# Side-chain replacements in an antibody Fv against ribosomal protein uL29

The target is bacterial large ribosomal subunit protein uL29: MKAKELAELTTAEIEQKLRSLKEELFNLRFQKATGQLENPARIRQVRKDIARVKTVLRERELGIERRRKG

The starting antibody Fv is: VH: EVQLLESGGGLVQPGGSLRLSCAASGFTDDYVWLSWVRQAPGKGLEWVSAIFILFNKTYYADSVKGRFTISRDNSKNTLYLQMNSLRAEDTAVYYCAKQNMMEDGQVFWGQGTLVTVSS VL: DIQMTQSPSSLSASVGDRVTITCRASQSVDEELNWYQQKPGKAPKLLIYAASNLQSGVPSRFSGSGSGTDFTLTISSLQPEDFATYYCQQIVKVPFTFGQGTKVEIK

Modelled complex:
């Protein structure tokens, strides 16, 4: 998932994406923990996507705070 | 705040049985491992057993498989470890631990309860 | 099972020293590795999660690095309260095994 794709989403859509990524991460980690995971690299990618989404959400929160103070 | 409180430790003879409890509070999601980890006197940490709460799936270390049973009472939010056919090498402090699978850094430990297996 | 091997088993160091502890896994654990501190008579305390992330409330002199099979815990300037035993744990696959521990003693 690229930052450009996130820039096109509303904050509500990004929050929904975050929930979906967290659910995927849980499923992958459980599959790996029990010996059932076929694509181990997906966990790393999902973690990176979660971090990217959290960064975008934080940037939008700070942008809103700056406008109210300005 | 997550709080874990173990109980049920004590002195038991080889071949005996004992049931440990871990009262859990302060957590609200099912995406967690609840585990028993033990530490023999002067030794390191040893993972013993775990249950994944959402699916009620249980797993055991080979050293205890067939002798120990992990279970949970959903209504009381309590984790149990039934220990049968106890041996001297099972002597340890037994810790209850919680690990979240959706949120990294969410690992919590109880204070431990001592089990002594001695004739 | 994934075996976790810590080195050294024990060490003595002076206040202010840089201390390095290593943990090696018998097969890849990606970044799914935790570091714990345990003081005598107490439960373990999480220091580092996911190999390199500092747990909230842990002093910044603690840091972690590595991925795959080789991991390092570093204390940049050892303090008297850092006298403890340190453990790594892989959380990638059951059984979630620990290293044997590293005892750090202050001279």
């Amino acid at each position: 998932m690229k930052a450009k794709e996130l820039a096109e989403l509303t904050t509500a859509e990004i929050e929904q994406k975050l929930r979906s990524l967290k659910e995927e991460l849980f499923n992958l980690r459980f599959q790996k923990a029990t010996g059932q995971l076929e694509n181990p690299a997906r966990i790393r990618q999902v973690r990176k996507d979660i971090a990217r989404v959290k960064t975008v959400l934080r940037e939008r929160e700070l942008g809103i705070e700056r406008r109210r103070k300005g | 705040e997550v709080q874990l409180l173990e109980s049920g430790g004590g002195l038991v003879q080889p071949g005996g049985s004992l049931r440990l409890s871990c009262a859990a509070s302060g957590f609200t999601d099912d995406y967690v491992w609840l585990s028993w980890v033990r530490q023999a006197p002067g030794k390191g940490l040893e993972w013993v057993s775990a249950i994944f709460i959402l699916f009620n799936k249980t797993y055991y270390a080979d050293s205890v498989k067939g002798r120990f049973t992990i279970s949970r009472d959903n209504s009381k939010n309590t984790l149990y470890l039934q220990m049968n056919s106890l041996r001297a090498e099972d002597t340890a402090v037994y810790y209850c631990a919680k690990q979240n699978m959706m949120e990294d850094g969410q690992v919590f430990w109880g204070q431990g309860t001592l089990v002594t297996v001695s004739s | 099972d994934i075996q976790m091997t810590q080195s050294p088993s024990s060490l003595s160091a002076s206040v202010g020293d840089r201390v390095t502890i290593t943990c090696r896994a018998s097969q890849s654990v990606d970044e799914e590795l935790n570091w714990y501190q345990q003081k005598p008579g107490k439960a373990p305390k999480l220091l580092i999660y996911a190999a390199s992330n500092l747990q909230s409330g842990v002093p910044s002199r603690f840091s972690g690095s590595g991925s795959g099979t080789d991991f390092t815990l570093t204390i940049s300037s050892l303090q008297p309260e850092d006298f403890a035993t340190y453990y790594c744990q892989q959380i990638v696959k059951v059984p979630f095994t620990f290293g044997q521990g590293t005892k750090v003693e202050i001279k």

The site is helical. Target F26, F30 and A33 offer a nonpolar surface, while K22, R29, K32 and R47 offer positive charges, which the starting binder meets with acidic side chains. Binder residues are labelled heavy or light, and numbering is sequential along each chain.

All structures and outcomes here are computed, and none has been confirmed by experiment. Each candidate is compared with its parent, the best design so far. Replacements come in pairs, so an outcome belongs to the pair.

## Heavy Y31->M and heavy F55->L

Heavy Y31 rests on target F26, and heavy F55 on F26 and F30. The candidate's predicted affinity is lower than the parent's. No reliable pose emerges, so it is unclear whether losing either ring is responsible.

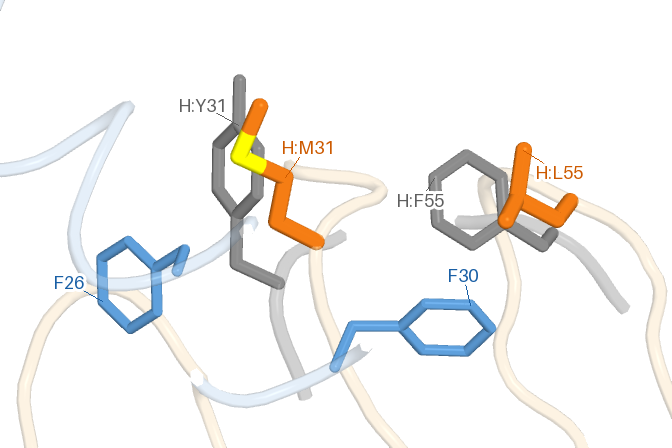
Heavy Y31->M and F55->L beside target F26 and F30, with old side chains gray, new ones orange and target residues blue. Only one of the repeated predictions is pictured each time, with dashes for its possible hydrogen bonds; the text counts only contacts that most of the models share.

## Heavy Y31->R and heavy L54->I

Both old residues lie against target F26. Predicted binding stays about level, and the parent is kept. Both new residues still touch F26, and the arginine adds a salt bridge to target E23. Heavy W33 loses target F30, however, which may offset the gain.

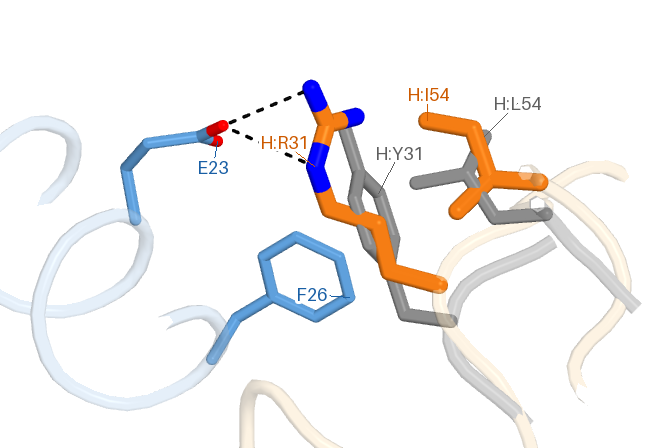
Heavy Y31->R and L54->I with target E23 and F26.

## Heavy M101->K and light E32->W

Heavy M101 touches target R29 and F30, with a backbone hydrogen bond to R29. Light E32 forms salt bridges with target R29 and R47. The computed effect is unfavorable. The pose is uncertain, but adding a positive charge and removing a negative one probably suits these arginines poorly.

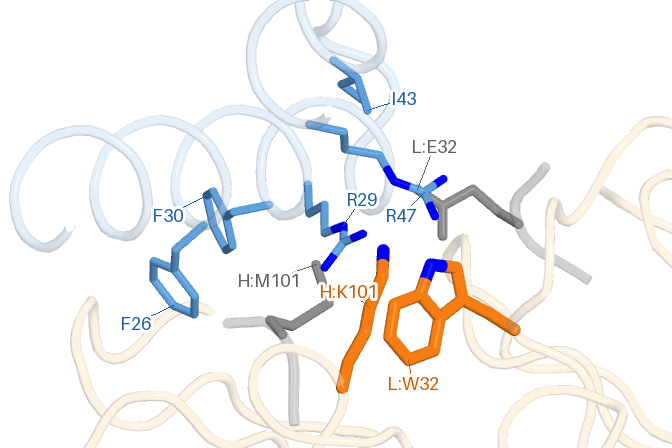
Heavy M101->K and light E32->W near target R29, F30 and R47.

## Heavy D104->E and light D30->N

Heavy D104 pairs with target R29 and R47, and light D30 with target K32. Once both are replaced, the modelled interaction is weakened. The new contacts cannot be placed. Glutamate's extra length may misalign one charge pair, while neutral asparagine cannot form the other.

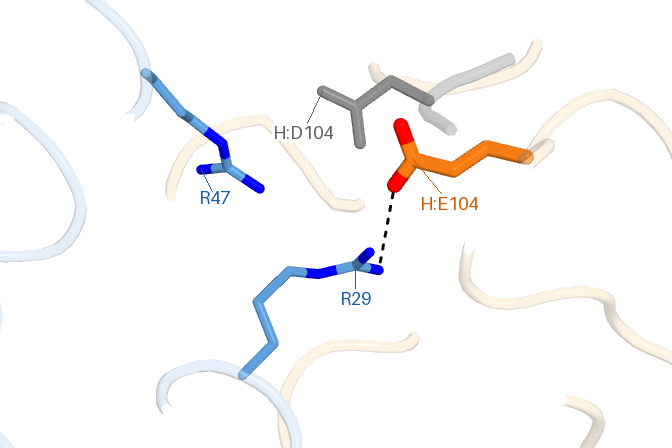
Heavy D104->E with target R29 and R47.

## Heavy L54->T and heavy M101->L

Heavy L54 touches target F26, while heavy M101 lies against R29 and F30. This candidate is expected to bind about as strongly as the parent, which stays. Threonine retains F26, and leucine trades F30 for F26, though light E32 loses its bridge to target R29. The backbone hydrogen bond to R29 survives, which may explain the tolerance.

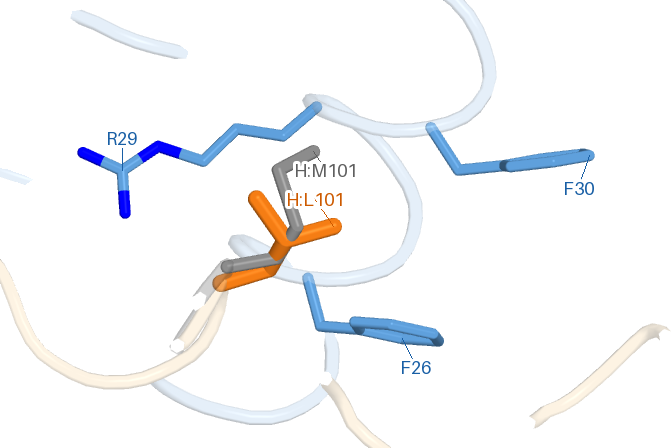
Heavy M101->L among target F26, R29 and F30.

## Heavy F55->Y and heavy D104->L

Heavy F55 covers target F26 and F30, and heavy D104 bridges to R29 and R47. Affinity is predicted to fall. There is no dependable pose, but leucine cannot balance arginine's charge, making the lost acid a plausible cause.

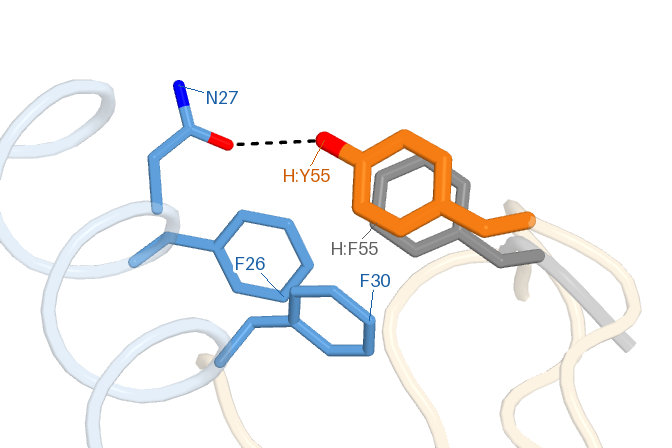
Heavy F55->Y near target F26, N27 and F30.

## Heavy F55->I and light E32->R

Heavy F55 contacts both target phenylalanines, and light E32 pairs with target R29 and R47. Predicted binding moves downward. The geometry is unresolved, although an arginine facing two others would probably be repelled.

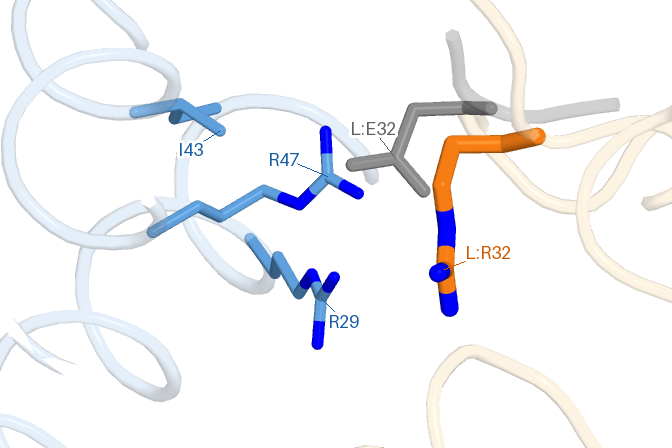
Light E32->R with target R29, I43 and R47.

## Heavy F55->N and light V94->L

Heavy F55 sits on target F26 and F30, while light V94 shares a backbone-to-backbone hydrogen bond with target A33. The prediction is favorable, and this candidate becomes the parent.

Leucine keeps the hydrogen bond and adds packing against A33. Asparagine only grazes F30, and heavy M102 loses target E23. The longer leucine may cover the small alanine better, and a ring at heavy 55 appears dispensable in this combination.

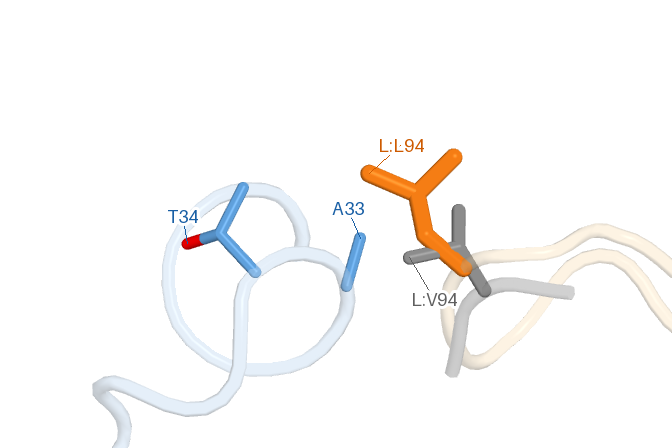
Light V94->L beside target A33 and T34.

## Heavy Y59->N and heavy D104->Q

In this parent, heavy Y59 rests on target T34 and heavy D104 pairs with target R29. With both replaced, the modelled interaction is severely undermined. No trustworthy pose results. Losing an aromatic contact and a salt bridge together is a likely reason, since glutamine can hydrogen-bond but carries no charge.

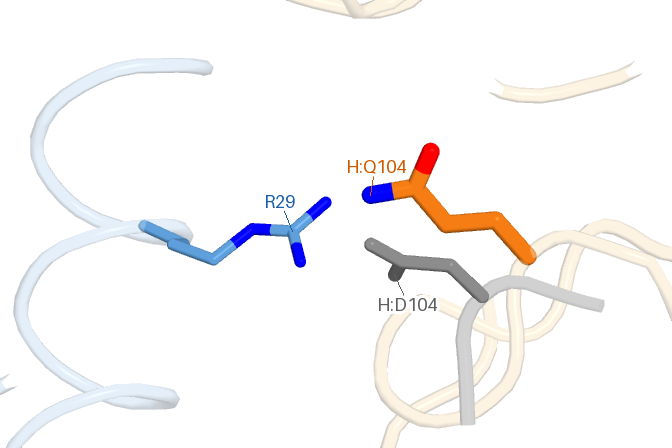
Heavy D104->Q with target R29.

## Heavy Y31->N and heavy N55->S

Heavy Y31 lies on target F26, and heavy N55 brushes F30. The candidate is expected to bind less strongly. Small polar residues may cover the rings poorly, but the pose is too uncertain to show this.

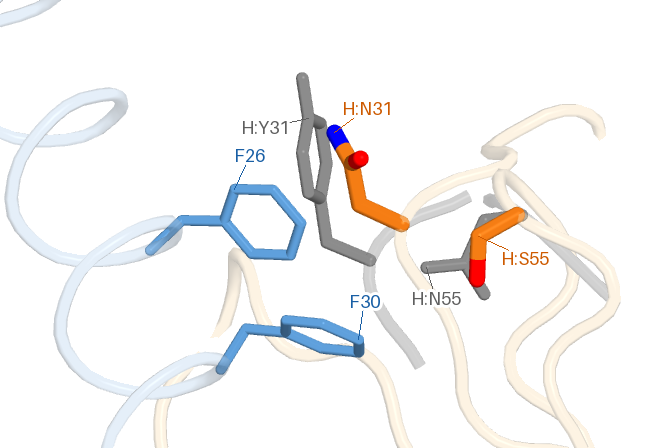
Heavy Y31->N and N55->S near target F26 and F30.

## Light D30->L and light V92->R

Light D30 forms a salt bridge with target K32. Light V92 leans on that lysine and hydrogen-bonds to the backbone of target A33. Predicted affinity is far lower. The contacts are unresolved, but removing an acid and adding a base plausibly turns attraction to K32 into repulsion.

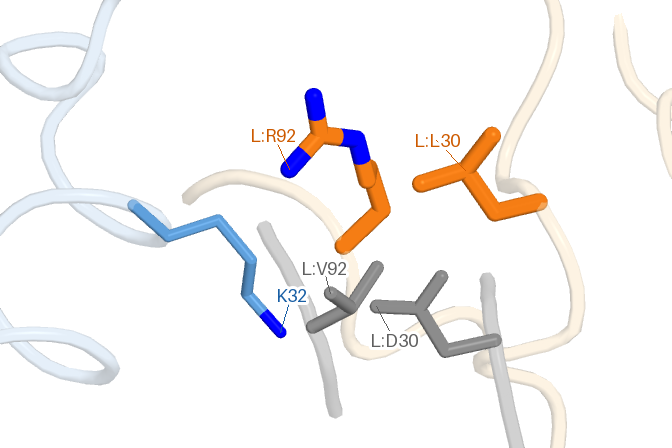
Light D30->L and V92->R around target K32.

## Heavy M102->V and light V92->S

Heavy M102 touches target K22 and F26, and light V92 engages target K32 and A33. Computed binding moves upward, and both replacements pass into the new parent.

Heavy V102 now sits against target K22 and L25, while light S92 makes only glancing contact. Elsewhere, heavy Y31 reaches target K22, heavy E103 gains a salt bridge to target K54, and heavy D104 regains target R47. The compact valine may let its loop settle where the neighboring acids pair better, though the serine could also contribute.

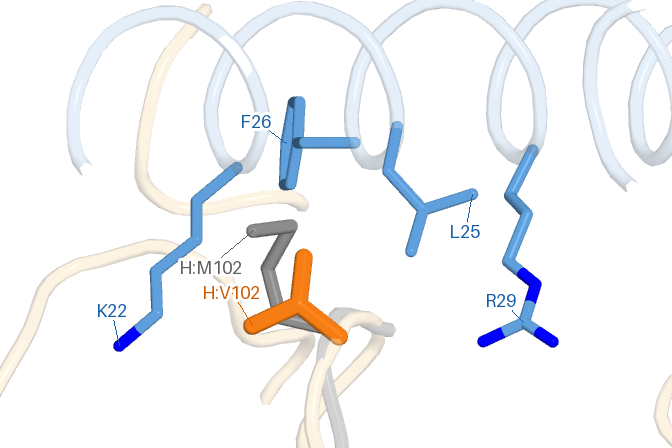
Heavy M102->V with target K22, L25, F26 and R29, the old binder laid onto the new pose.

## Heavy V102->D and light K93->Q

Heavy V102 rests on target K22 and L25, whereas light K93 scarcely reaches target K32 and A33. The predicted effect is strongly unfavorable. Aspartate instead touches target F26 and makes a backbone hydrogen bond to R29, while heavy F52 and L54 both lose F26. A charge in this nonpolar spot seems to disturb packing well beyond itself.

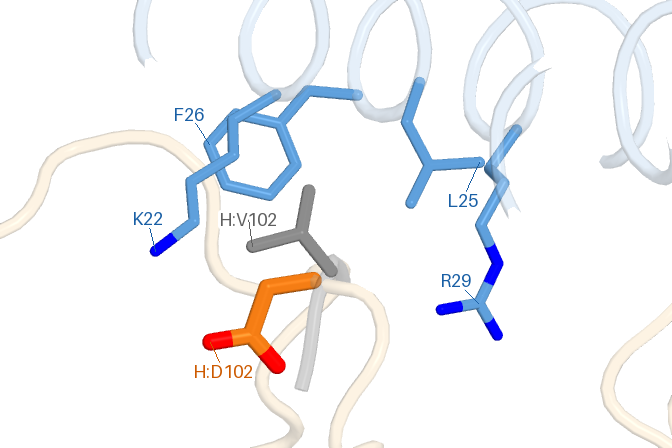
Heavy V102->D among target K22, L25, F26 and R29.

## Heavy V102->E and light L94->I

Heavy V102 contacts target K22 and L25, and light L94 both covers and hydrogen-bonds to target A33. After these replacements, the modelled interaction is weaker. Glutamate also shifts to target F26, which heavy F52 and L54 again lose. Isoleucine keeps only the backbone bond. The recurring pattern suggests that an acid fits heavy 102 poorly, despite the nearby lysine.

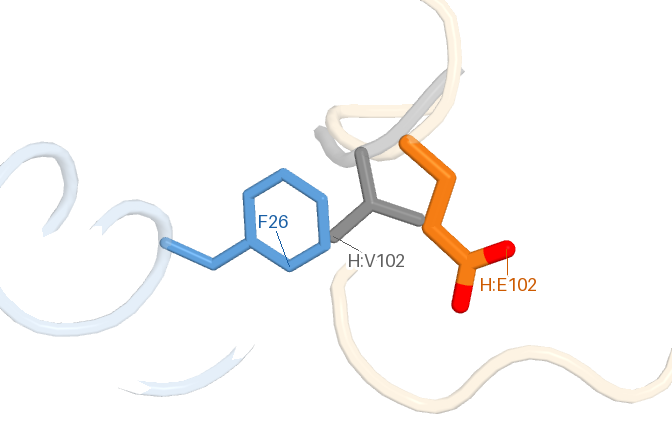
Heavy V102->E beside target F26, the old binder laid onto the new pose.

## Heavy F52->Y and heavy L54->V

Heavy F52 spans target F26 and F30, and heavy L54 touches F26. Binding is expected to be about as strong, so the parent stays. The packing persists, and the tyrosine adds a hydrogen bond to the F26 backbone. Heavy D104 loses its bridge to target R47, perhaps cancelling that gain.

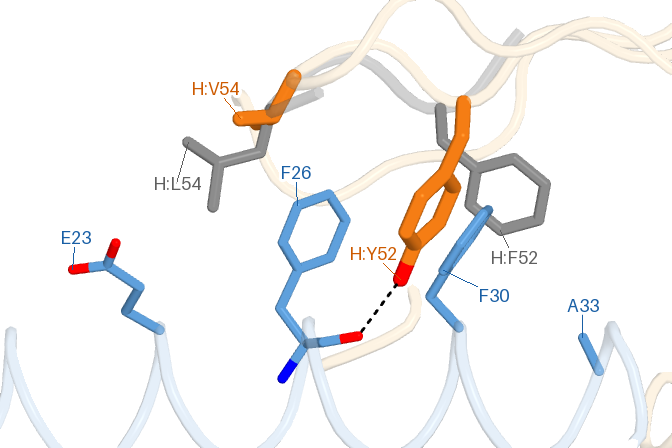
Heavy F52->Y and L54->V near target F26 and F30.

## Heavy E103->D and light L94->P

Heavy E103 bridges target K22 and K54, and light L94 holds target A33 through both backbone and side chain. Predicted affinity drops. The shorter aspartate reaches only K54. Proline still touches A33 but loses the hydrogen bond, probably because it has no backbone NH. Some contacts form elsewhere, including light E31 with target R44, but heavy F52, heavy Y59 and light F96 each lose packing.

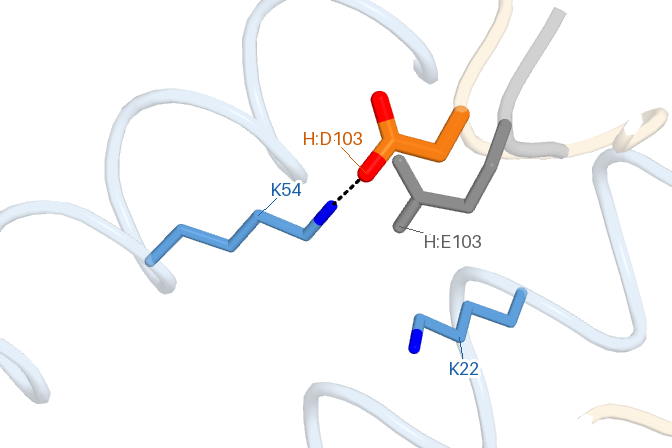
Heavy E103->D with target K22 and K54.

## Heavy Y31->P and heavy L54->I

Heavy Y31 now lies against target K22, E23 and F26, and heavy L54 against F26. The computed effect is favorable, and both replacements are kept.

Both new residues contact only F26, and heavy D104 loses target R47, so the contacts do not explain the gain. Proline may stiffen its loop in a useful shape. Heavy L54->I appeared earlier in a neutral pair, but with a different parent and partner, so its share remains unknown.

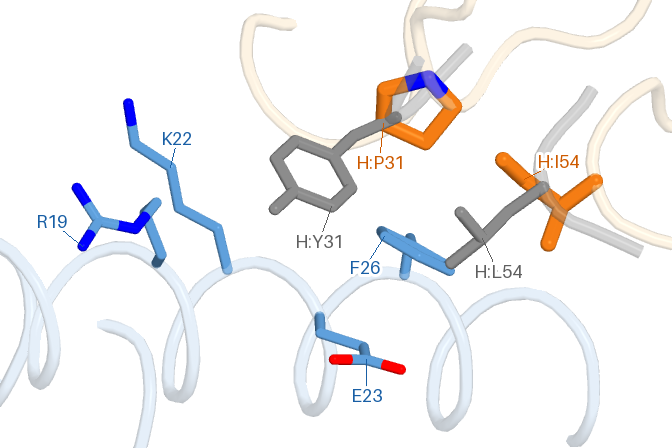
Heavy Y31->P and L54->I near target K22, E23 and F26.

## The final design

The best design carries heavy Y31->P, L54->I, F55->N and M102->V with light V92->S and V94->L. It is predicted to bind far better than the start, with moderate confidence in the modelled interface.

Its sequence is: VH: EVQLLESGGGLVQPGGSLRLSCAASGFTDDPVWLSWVRQAPGKGLEWVSAIFIINNKTYYADSVKGRFTISRDNSKNTLYLQMNSLRAEDTAVYYCAKQNMVEDGQVFWGQGTLVTVSS VL: DIQMTQSPSSLSASVGDRVTITCRASQSVDEELNWYQQKPGKAPKLLIYAASNLQSGVPSRFSGSGSGTDFTLTISSLQPEDFATYYCQQISKLPFTFGQGTKVEIK

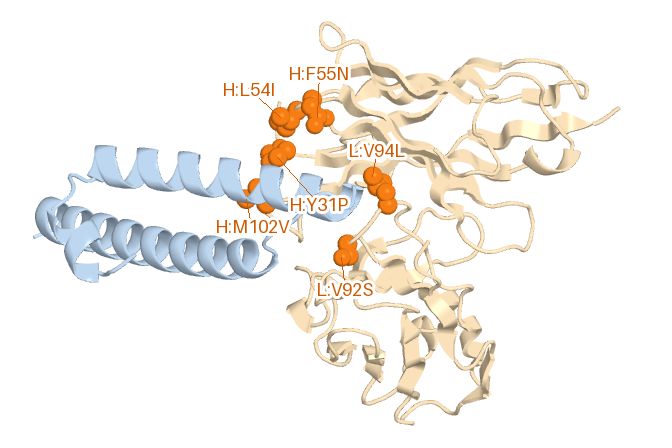
The final complex, with the target pale blue, the binder pale orange and side chains that differ from the start as orange spheres.

## What this target wants from a binder

The predictions favor nonpolar cover for target F26 and F30, supplied chiefly by heavy P31, W33, F52, I54 and Y59. Heavy 31 and 55 need not be aromatic, and heavy 54 tolerates several branched side chains. The favored designs place a compact hydrophobic residue at heavy 102, against target K22 and L25, and leucine at light 94, against target A33. They also keep the backbone hydrogen bonds from heavy 101 to target R29 and from light 94 to A33.

Around this core, the predictions favor acids: heavy D104 and light E32 for the target arginines, light D30 for target K32, and heavy E103 for target K54. Every candidate that alters one of them fares worse, although always alongside a second replacement. The changes to avoid appear to be removing these acids, placing positive charges beside target R29, K32 or R47, putting proline at light 94, and adding an acid at heavy 102, where nonpolar packing seems to matter more than charge.